Student: Which surface does this nanobody cover on its target, a ferrous iron transporter FeoA-like domain-containing protein?

The target is: MQTLREAKCGQTVTVVKITGEGATKRRIMDMGITKGTQIYIRKVAPLGDPVEVTVRGYELSIRKADAEIILVE

The starting binder is: EVQLVESGGGLVQPGGSLRLSCAASGRTSNLAIMAWYRQAPGKGRELVAGILFTGSTNYADSVKGRFTISRDNAKNTLYLQMNSLRPEDTAVYYCAAARKAYFLYEGDSEADYDYWGQGTLVTVSS

In silico complex, binder last:
């Protein structure tokens, strides 16, 4: 189990849990990222920020601060 | 690509209502975010409201409680219901869309949008 920031290009990972609270957790869930969501890692920019992914057929760009609190397997 | 065409602008009295529409055509299946921007005479373009593919919305503070953004995916149409209009709402309103969603609530910028309409004028006479 790892965070989304640590996932590598070309992997599809499944969300286990979001460890943040409050507005940060709500923002992540508003982007369609909840427990059981599959995320394809399309591209990881230098220093792991942002992580560019595909969720439900849509492209999202996720900052490392958000990616660090999303646990995946 | 994607074509965006706004309609529904016009002249309205203060306190009135207006509904703007934006018809999207072309390759519209992967639009992660759509938004309304406006530009008043002599001012910069500003975000009015945005809507993510999840249905989550965000509004400029100046329009919260008065304006409602919505999206009809079957018709590929974005709407802006504008209630309790004020003279300061006078502007050209633009529809915008992008295939990649960024941090809608923190760093949303007009540079992040790939497609723009030509605008529809809303005039609220005092």
């Amino acid at each position: 189990m790892q965070t989304l920031r640590e996932a590598k290009c070309g992997q599809t990972v499944t969300v286990v849990k979001i460890t943040g609270e409050g507005a940060t957790k709500r923002r992540i869930m508003d982007m369609g990222i909840t427990k059981g969501t599959q995320i394809y890692i399309r591209k990881v920019a230098p220093l792991g920020d942002p992580v560019e992914v595909t969720v439900r057929g849509y492209e999202l760009s996720i900052r490392k601060a958000d990616a660090e609190i999303i646990l995946v397997e | 690509e994607v074509q965006l065409v706004e309609s529904g602008g016009g002249l309205v009295q203060p306190g009135g209502s207006l509904r703007l529409s934006c018809a999207a055509s072309g390759r519209t299946s992967n639009l992660a975010i759509m938004a309304w921007y406006r530009q008043a005479p002599g001012k910069g373009r500003e975000l009015v409201a945005g809507i993510l593919f999840t249905g989550s919305t965000n509004y400029a503070d100046s329009v919260k409680g008065r304006f409602t953004i919505s999206r009809d995916n079957a018709k590929n149409t974005l709407y802006l219901q504008m209630n309790s209009l004020r003279p300061e709402d006078t502007a050209v309103y633009y529809c915008a869309a992008a295939r990649k969603a960024y941090f809608l609530y923190e760093g949303d910028s007009e540079a992040d949008y790939d497609y723009w309409g030509q605008g529809t004028l809303v005039t609220v006479s005092s």

Tutor: It covers a stretch of strands and an adjoining helix. Its CDR3 pairs backbone to backbone with target Glu59 and Ser61, while CDR2 rests on target Asp30, Met31 and Tyr58. Numbering runs sequentially along each chain. Every structure and binding verdict here is computed, not measured.

Student: Does glycine in place of Leu104 make this a weaker binder?

Tutor: It is predicted to be stronger, in fact, and becomes the baseline. This CDR3 leucine has no steady contact, and glycine only grazes target Arg63 and Asp66. However, binder Phe103 gains backbone hydrogen bonds with target Ser61 and Arg63, and binder Tyr105 bonds to that serine. Removing leucine may let the loop settle.

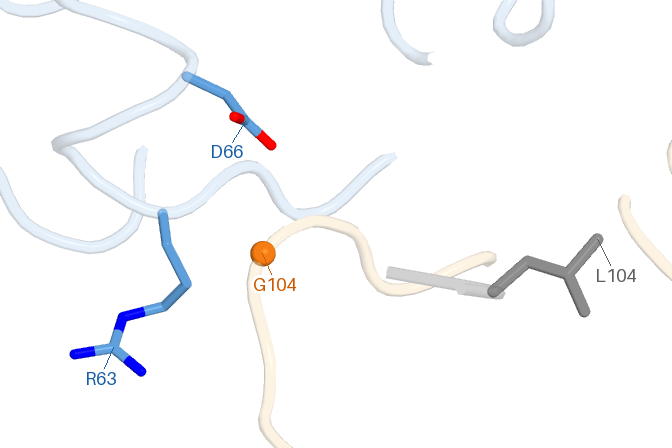
Glycine (orange) in place of Leu104 (gray), with target Arg63 and Asp66 (blue). Throughout, dashed lines are the polar contacts of just the one model drawn; the description keeps to bonds found in a majority of the models.

Student: What is the impact of serine in place of Lys100, aspartate in place of Tyr105 and alanine in place of Asp114?

Tutor: Predicted binding strength decreases sharply, with no reliable pose. These CDR3 changes remove lysine's salt bridge to target Glu52 and tyrosine's bond to target Ser61; either could matter. Binder Asp114 has no steady contact to lose.

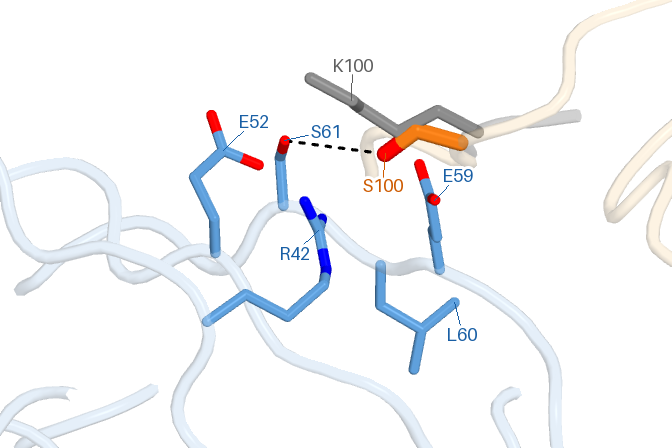
Serine in place of Lys100, with target Glu52 and Glu59.

Student: Would isoleucine in place of Phe53 help or hurt?

Tutor: Neither, really, in the prediction, so the baseline stays. The CDR2 ring lies against target Arg56, Tyr58 and Leu60, while isoleucine keeps only Tyr58. Contact with target Met31 passes from binder Thr54 to Leu52.

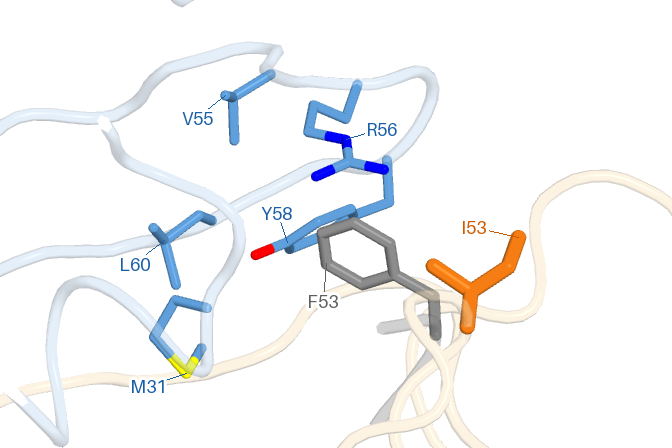
Isoleucine in place of Phe53, with target Arg56, Tyr58 and Leu60.

Student: Does asparagine in place of Gly104 give better affinity than the baseline?

Tutor: No, poorer predicted affinity. Asparagine finds no lasting partner, and the hydrogen bonds from binder Phe103 to target Arg63 and binder Tyr105 to target Ser61 disappear. This position seems to affect how its neighbours sit.

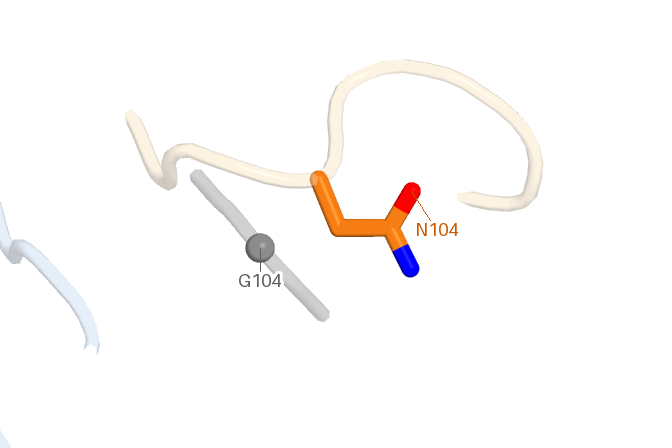
Asparagine in place of Gly104, with no target residue close enough to draw.

Student: With phenylalanine in place of Ala32, glycine in place of Lys100 and methionine in place of Ala101, is binding tightened or loosened?

Tutor: Greatly loosened, by the look of the model, which cannot place this candidate confidently. Lysine's salt bridge goes, and larger residues may crowd target Tyr58 and the paired strand, where the alanines sit.

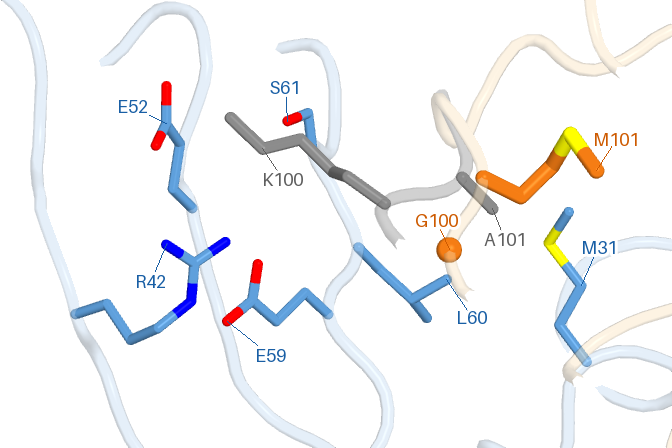
Glycine in place of Lys100 and methionine in place of Ala101, with target Glu52, Glu59 and Ser61.

Student: Does leucine in place of Asn30 weaken the binder?

Tutor: Yes, it is predicted to be weaker. Either residue at this CDR1 position just brushes target Gly57 and Tyr58, so the contacts do not explain it.

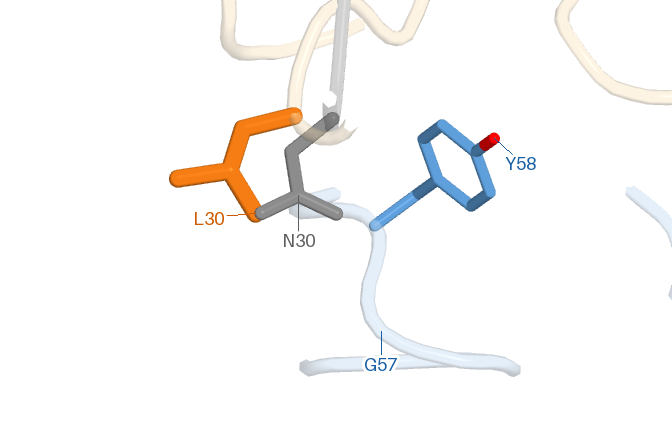
Leucine in place of Asn30, with target Gly57 and Tyr58.

Student: What follows from isoleucine in place of Leu31, tyrosine in place of Phe103 and tryptophan in place of Tyr105?

Tutor: Computed binding strength falls steeply, and the pose is uncertain. Binder Leu31 hardly meets the target, but the baseline's two rings lie against target Met31, Ser61 and Arg63, where extra bulk may not fit.

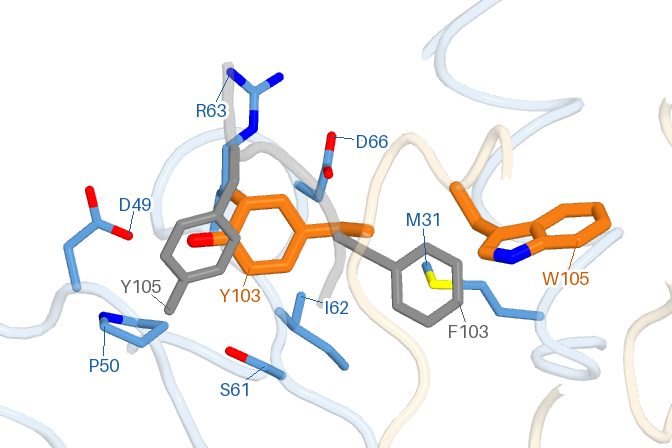
Tyrosine in place of Phe103 and tryptophan in place of Tyr105, with target Met31, Ser61 and Arg63.

Student: Would alanine in place of Ser56, threonine in place of Phe103 and leucine in place of Tyr105 help or hurt?

Tutor: They help, as modelled, and this candidate becomes the baseline. Threonine keeps contact with target Met31, Ser61 and Arg63, adds Ile62, and hydrogen-bonds to Asp66, whose carboxylate suits a hydroxyl. Alanine still meets target Asp30, while leucine loses tyrosine's contacts. No single change can take the credit.

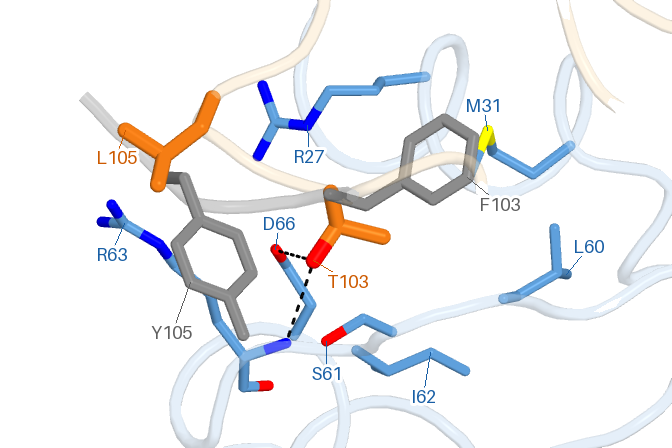
Threonine in place of Phe103 and leucine in place of Tyr105, with target Met31, Ile62 and Asp66.

Student: Is affinity better with methionine in place of Phe53, phenylalanine in place of Thr103 and aspartate in place of Leu105?

Tutor: No, predicted affinity is far poorer, without a dependable pose. Losing threonine's hydroxyl and the CDR2 ring may undermine two patches at once.

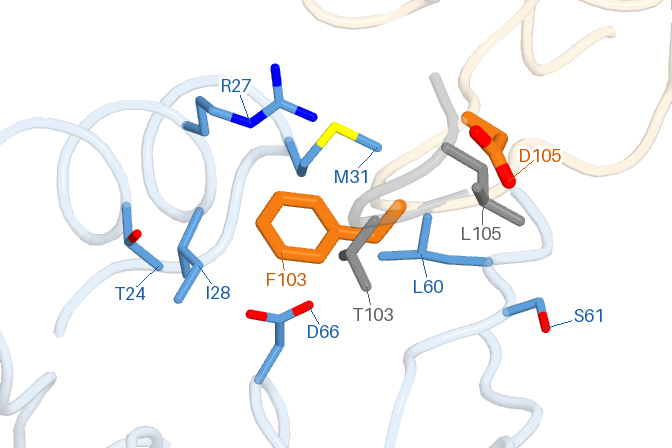
Phenylalanine in place of Thr103 and aspartate in place of Leu105, with target Met31 and Asp66.

Student: Do tyrosine in place of Lys100 and arginine in place of Thr103 tighten or loosen binding?

Tutor: They loosen it greatly in the model. Tyrosine bonds to target Arg42 and Glu59 but forfeits the salt bridge. Arginine gives up threonine's bonds and brings positive charge near target Arg63, probably repelling it. Binder Ala101 also loses its backbone bond to target Glu59.

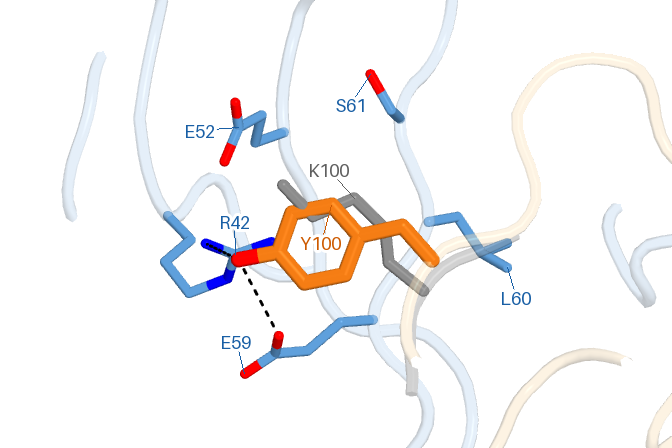
Tyrosine in place of Lys100, with target Arg42, Glu52 and Glu59.

Student: Is the binder weaker with tyrosine in place of Leu105?

Tutor: Not weaker, just about equivalent in the prediction. Neither residue holds a steady target contact, and leucine stays.

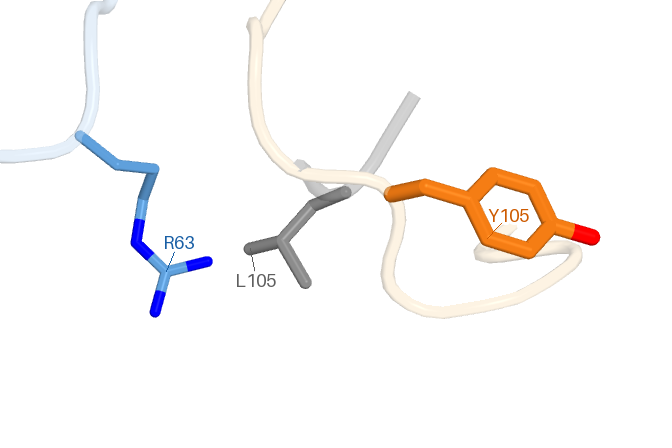
Tyrosine in place of Leu105, with target Arg63.

Student: What is the effect of arginine in place of Phe53, aspartate in place of Thr54 and leucine in place of Tyr102?

Tutor: Expected binding strength drops heavily, and no convincing pose emerges. Threonine bonds to the backbone of target Asp30, so aspartate there may be repelled. The rings lying against target Tyr58 and Ser61 also go.

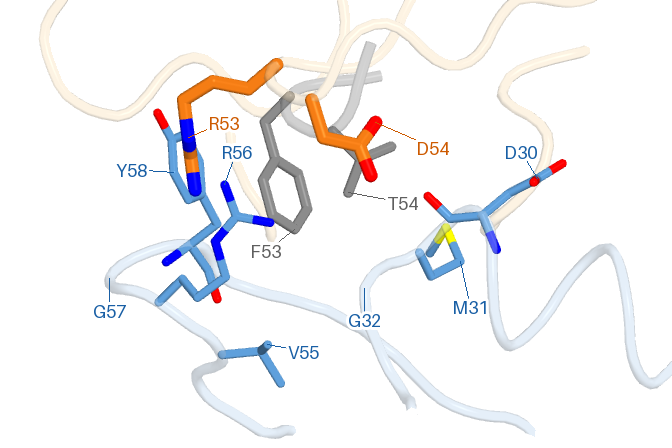
Aspartate in place of Thr54 and arginine in place of Phe53, with target Asp30, Arg56 and Tyr58.

Student: Would arginine in place of Ser29, alanine in place of Tyr102 and isoleucine in place of Leu105 help or hurt?

Tutor: Hurt, the prediction says. Alanine only skims target Ser61, which tyrosine packs against, and that may be the cost. Arginine loses serine's faint touch on target Tyr58, and binder position 105 remains unengaged.

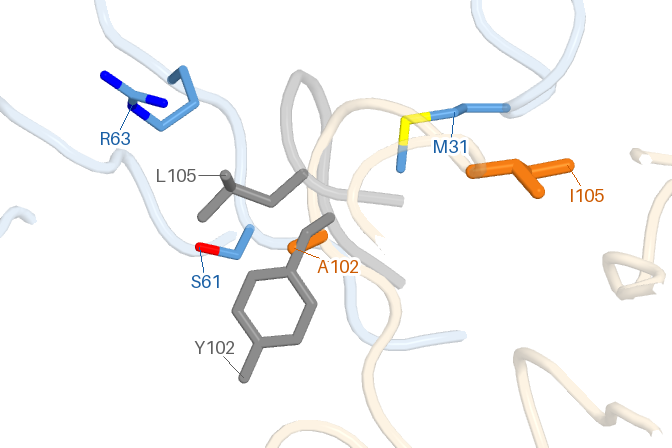
Alanine in place of Tyr102 and isoleucine in place of Leu105, with target Met31, Ser61 and Arg63.

Student: Does affinity improve with isoleucine in place of Phe53, leucine in place of Thr103 and leucine in place of Gly107?

Tutor: No, computed affinity is much poorer. Binder Leu103 reaches target Arg27 and Ile28 but lacks the hydrogen bond to Asp66. CDR2 loses packing on target Asp30 and Met31, and binder Leu107 adds no steady contact.

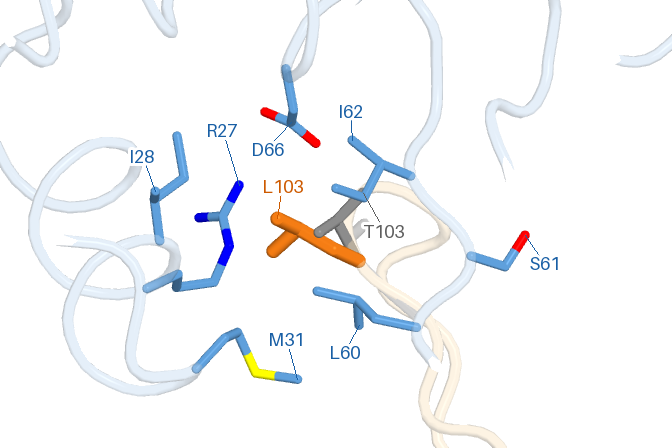
Leucine in place of Thr103, with target Arg27, Ile28 and Asp66.

Student: With valine in place of Tyr102, glutamate in place of Gly104 and phenylalanine in place of Leu105, is binding tighter or looser?

Tutor: Much looser, as modelled. Glutamate gains a salt bridge to target Arg63, but valine leaves target Ser61 for that arginine, and phenylalanine finds no partner. The contacts do not clearly explain so large a loss.

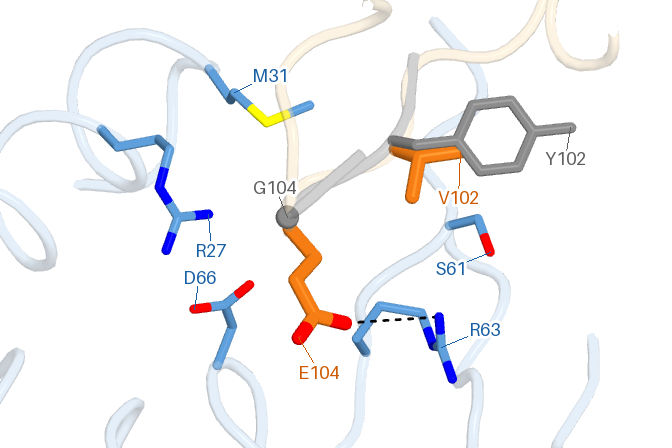
Valine in place of Tyr102 and glutamate in place of Gly104, with target Ser61 and Arg63.

Student: Does aspartate in place of Ala101 make a weaker binder?

Tutor: Yes, far weaker by prediction, with no trustworthy pose. Alanine's backbone pairs with target Glu59 and Ser61. A larger, charged side chain is probably hard to bury there.

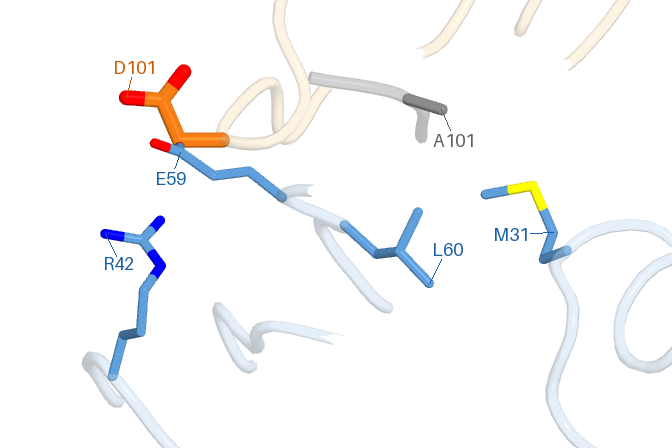
Aspartate in place of Ala101, with target Met31, Glu59 and Leu60.

Student: How do tryptophan in place of Phe53, phenylalanine in place of Tyr102 and tryptophan in place of Gly104 affect binding?

Tutor: Its predicted strength decreases greatly. Binder Phe102 keeps target Ser61, and binder Trp104 meets target Ser61 and Arg63. But binder Trp53 loses target Met31 and Leu60, while binder Ala32 and Thr54 also lose packing, suggesting that added bulk displaces the loops.

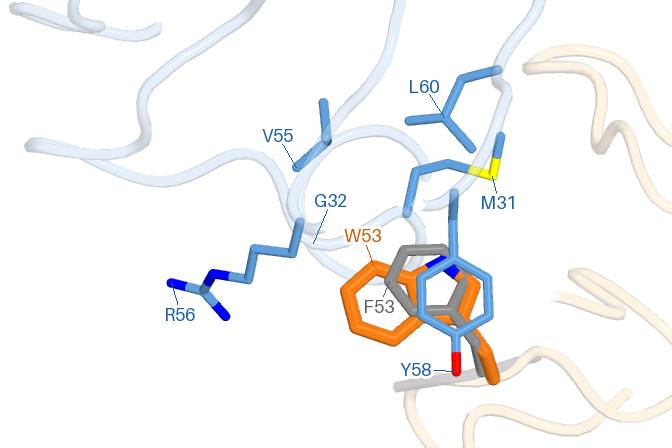
Tryptophan in place of Phe53, with target Met31, Gly32 and Tyr58.

Student: Would phenylalanine in place of Thr103 and tryptophan in place of Leu105 help or hurt?

Tutor: They hurt badly in the model. Tryptophan makes no steady contact. Phenylalanine touches more of the helix but loses threonine's hydrogen bonds to target Asp66 and the Arg63 backbone, which extra packing apparently cannot replace.

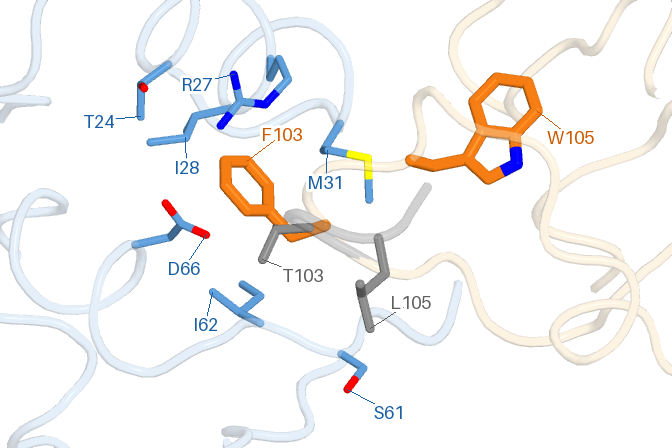
Phenylalanine in place of Thr103 and tryptophan in place of Leu105, with target Arg27, Ile28 and Asp66.

Student: Do serine in place of Thr103 and tyrosine in place of Gly104 give better affinity than the baseline?

Tutor: Yes, better predicted affinity, and both are kept. Serine preserves threonine's hydrogen bonds and packing, while tyrosine lies against target Arg63, where glycine only grazed target Arg27 and Asp66. Aromatic rings suit arginine, though neither change is tested alone.

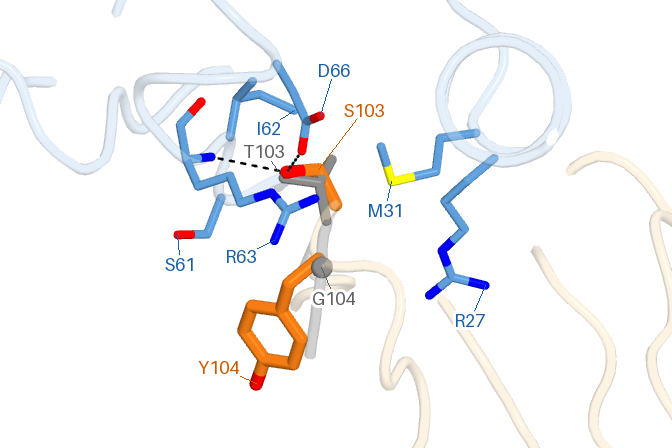
Serine in place of Thr103 and tyrosine in place of Gly104, with target Arg63 and Asp66.

Student: Which candidate is best overall?

Tutor: That one, predicted to bind far better than the start. It carries Ala56, Ser103, Tyr104 and Leu105: EVQLVESGGGLVQPGGSLRLSCAASGRTSNLAIMAWYRQAPGKGRELVAGILFTGATNYADSVKGRFTISRDNAKNTLYLQMNSLRPEDTAVYYCAAARKAYSYLEGDSEADYDYWGQGTLVTVSS

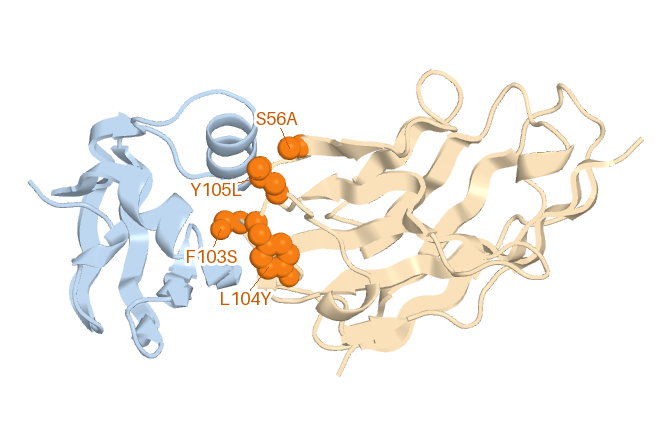
The final complex, with the target pale blue, the binder pale orange and changed side chains as orange spheres.

Student: What does this target want from a binder?

Tutor: The predictions favor a CDR3 paired with target Glu59 and Ser61, with lysine at binder position 100 for target Glu52, compact alanine at 101 and tyrosine at 102. Binder position 103 does best with a small hydroxyl residue facing target Asp66. Alongside serine there, tyrosine at 104 suits target Arg63, while 105 needs no contact.

They also favor keeping binder Ala32, a hydrophobic residue at 53, and Thr54 over target Tyr58, Met31 and Asp30. They disfavor aspartate at binder position 101, asparagine at 104 and leucine at 30, along with combinations that remove Lys100 or trade the hydroxyl at 103 for bulk.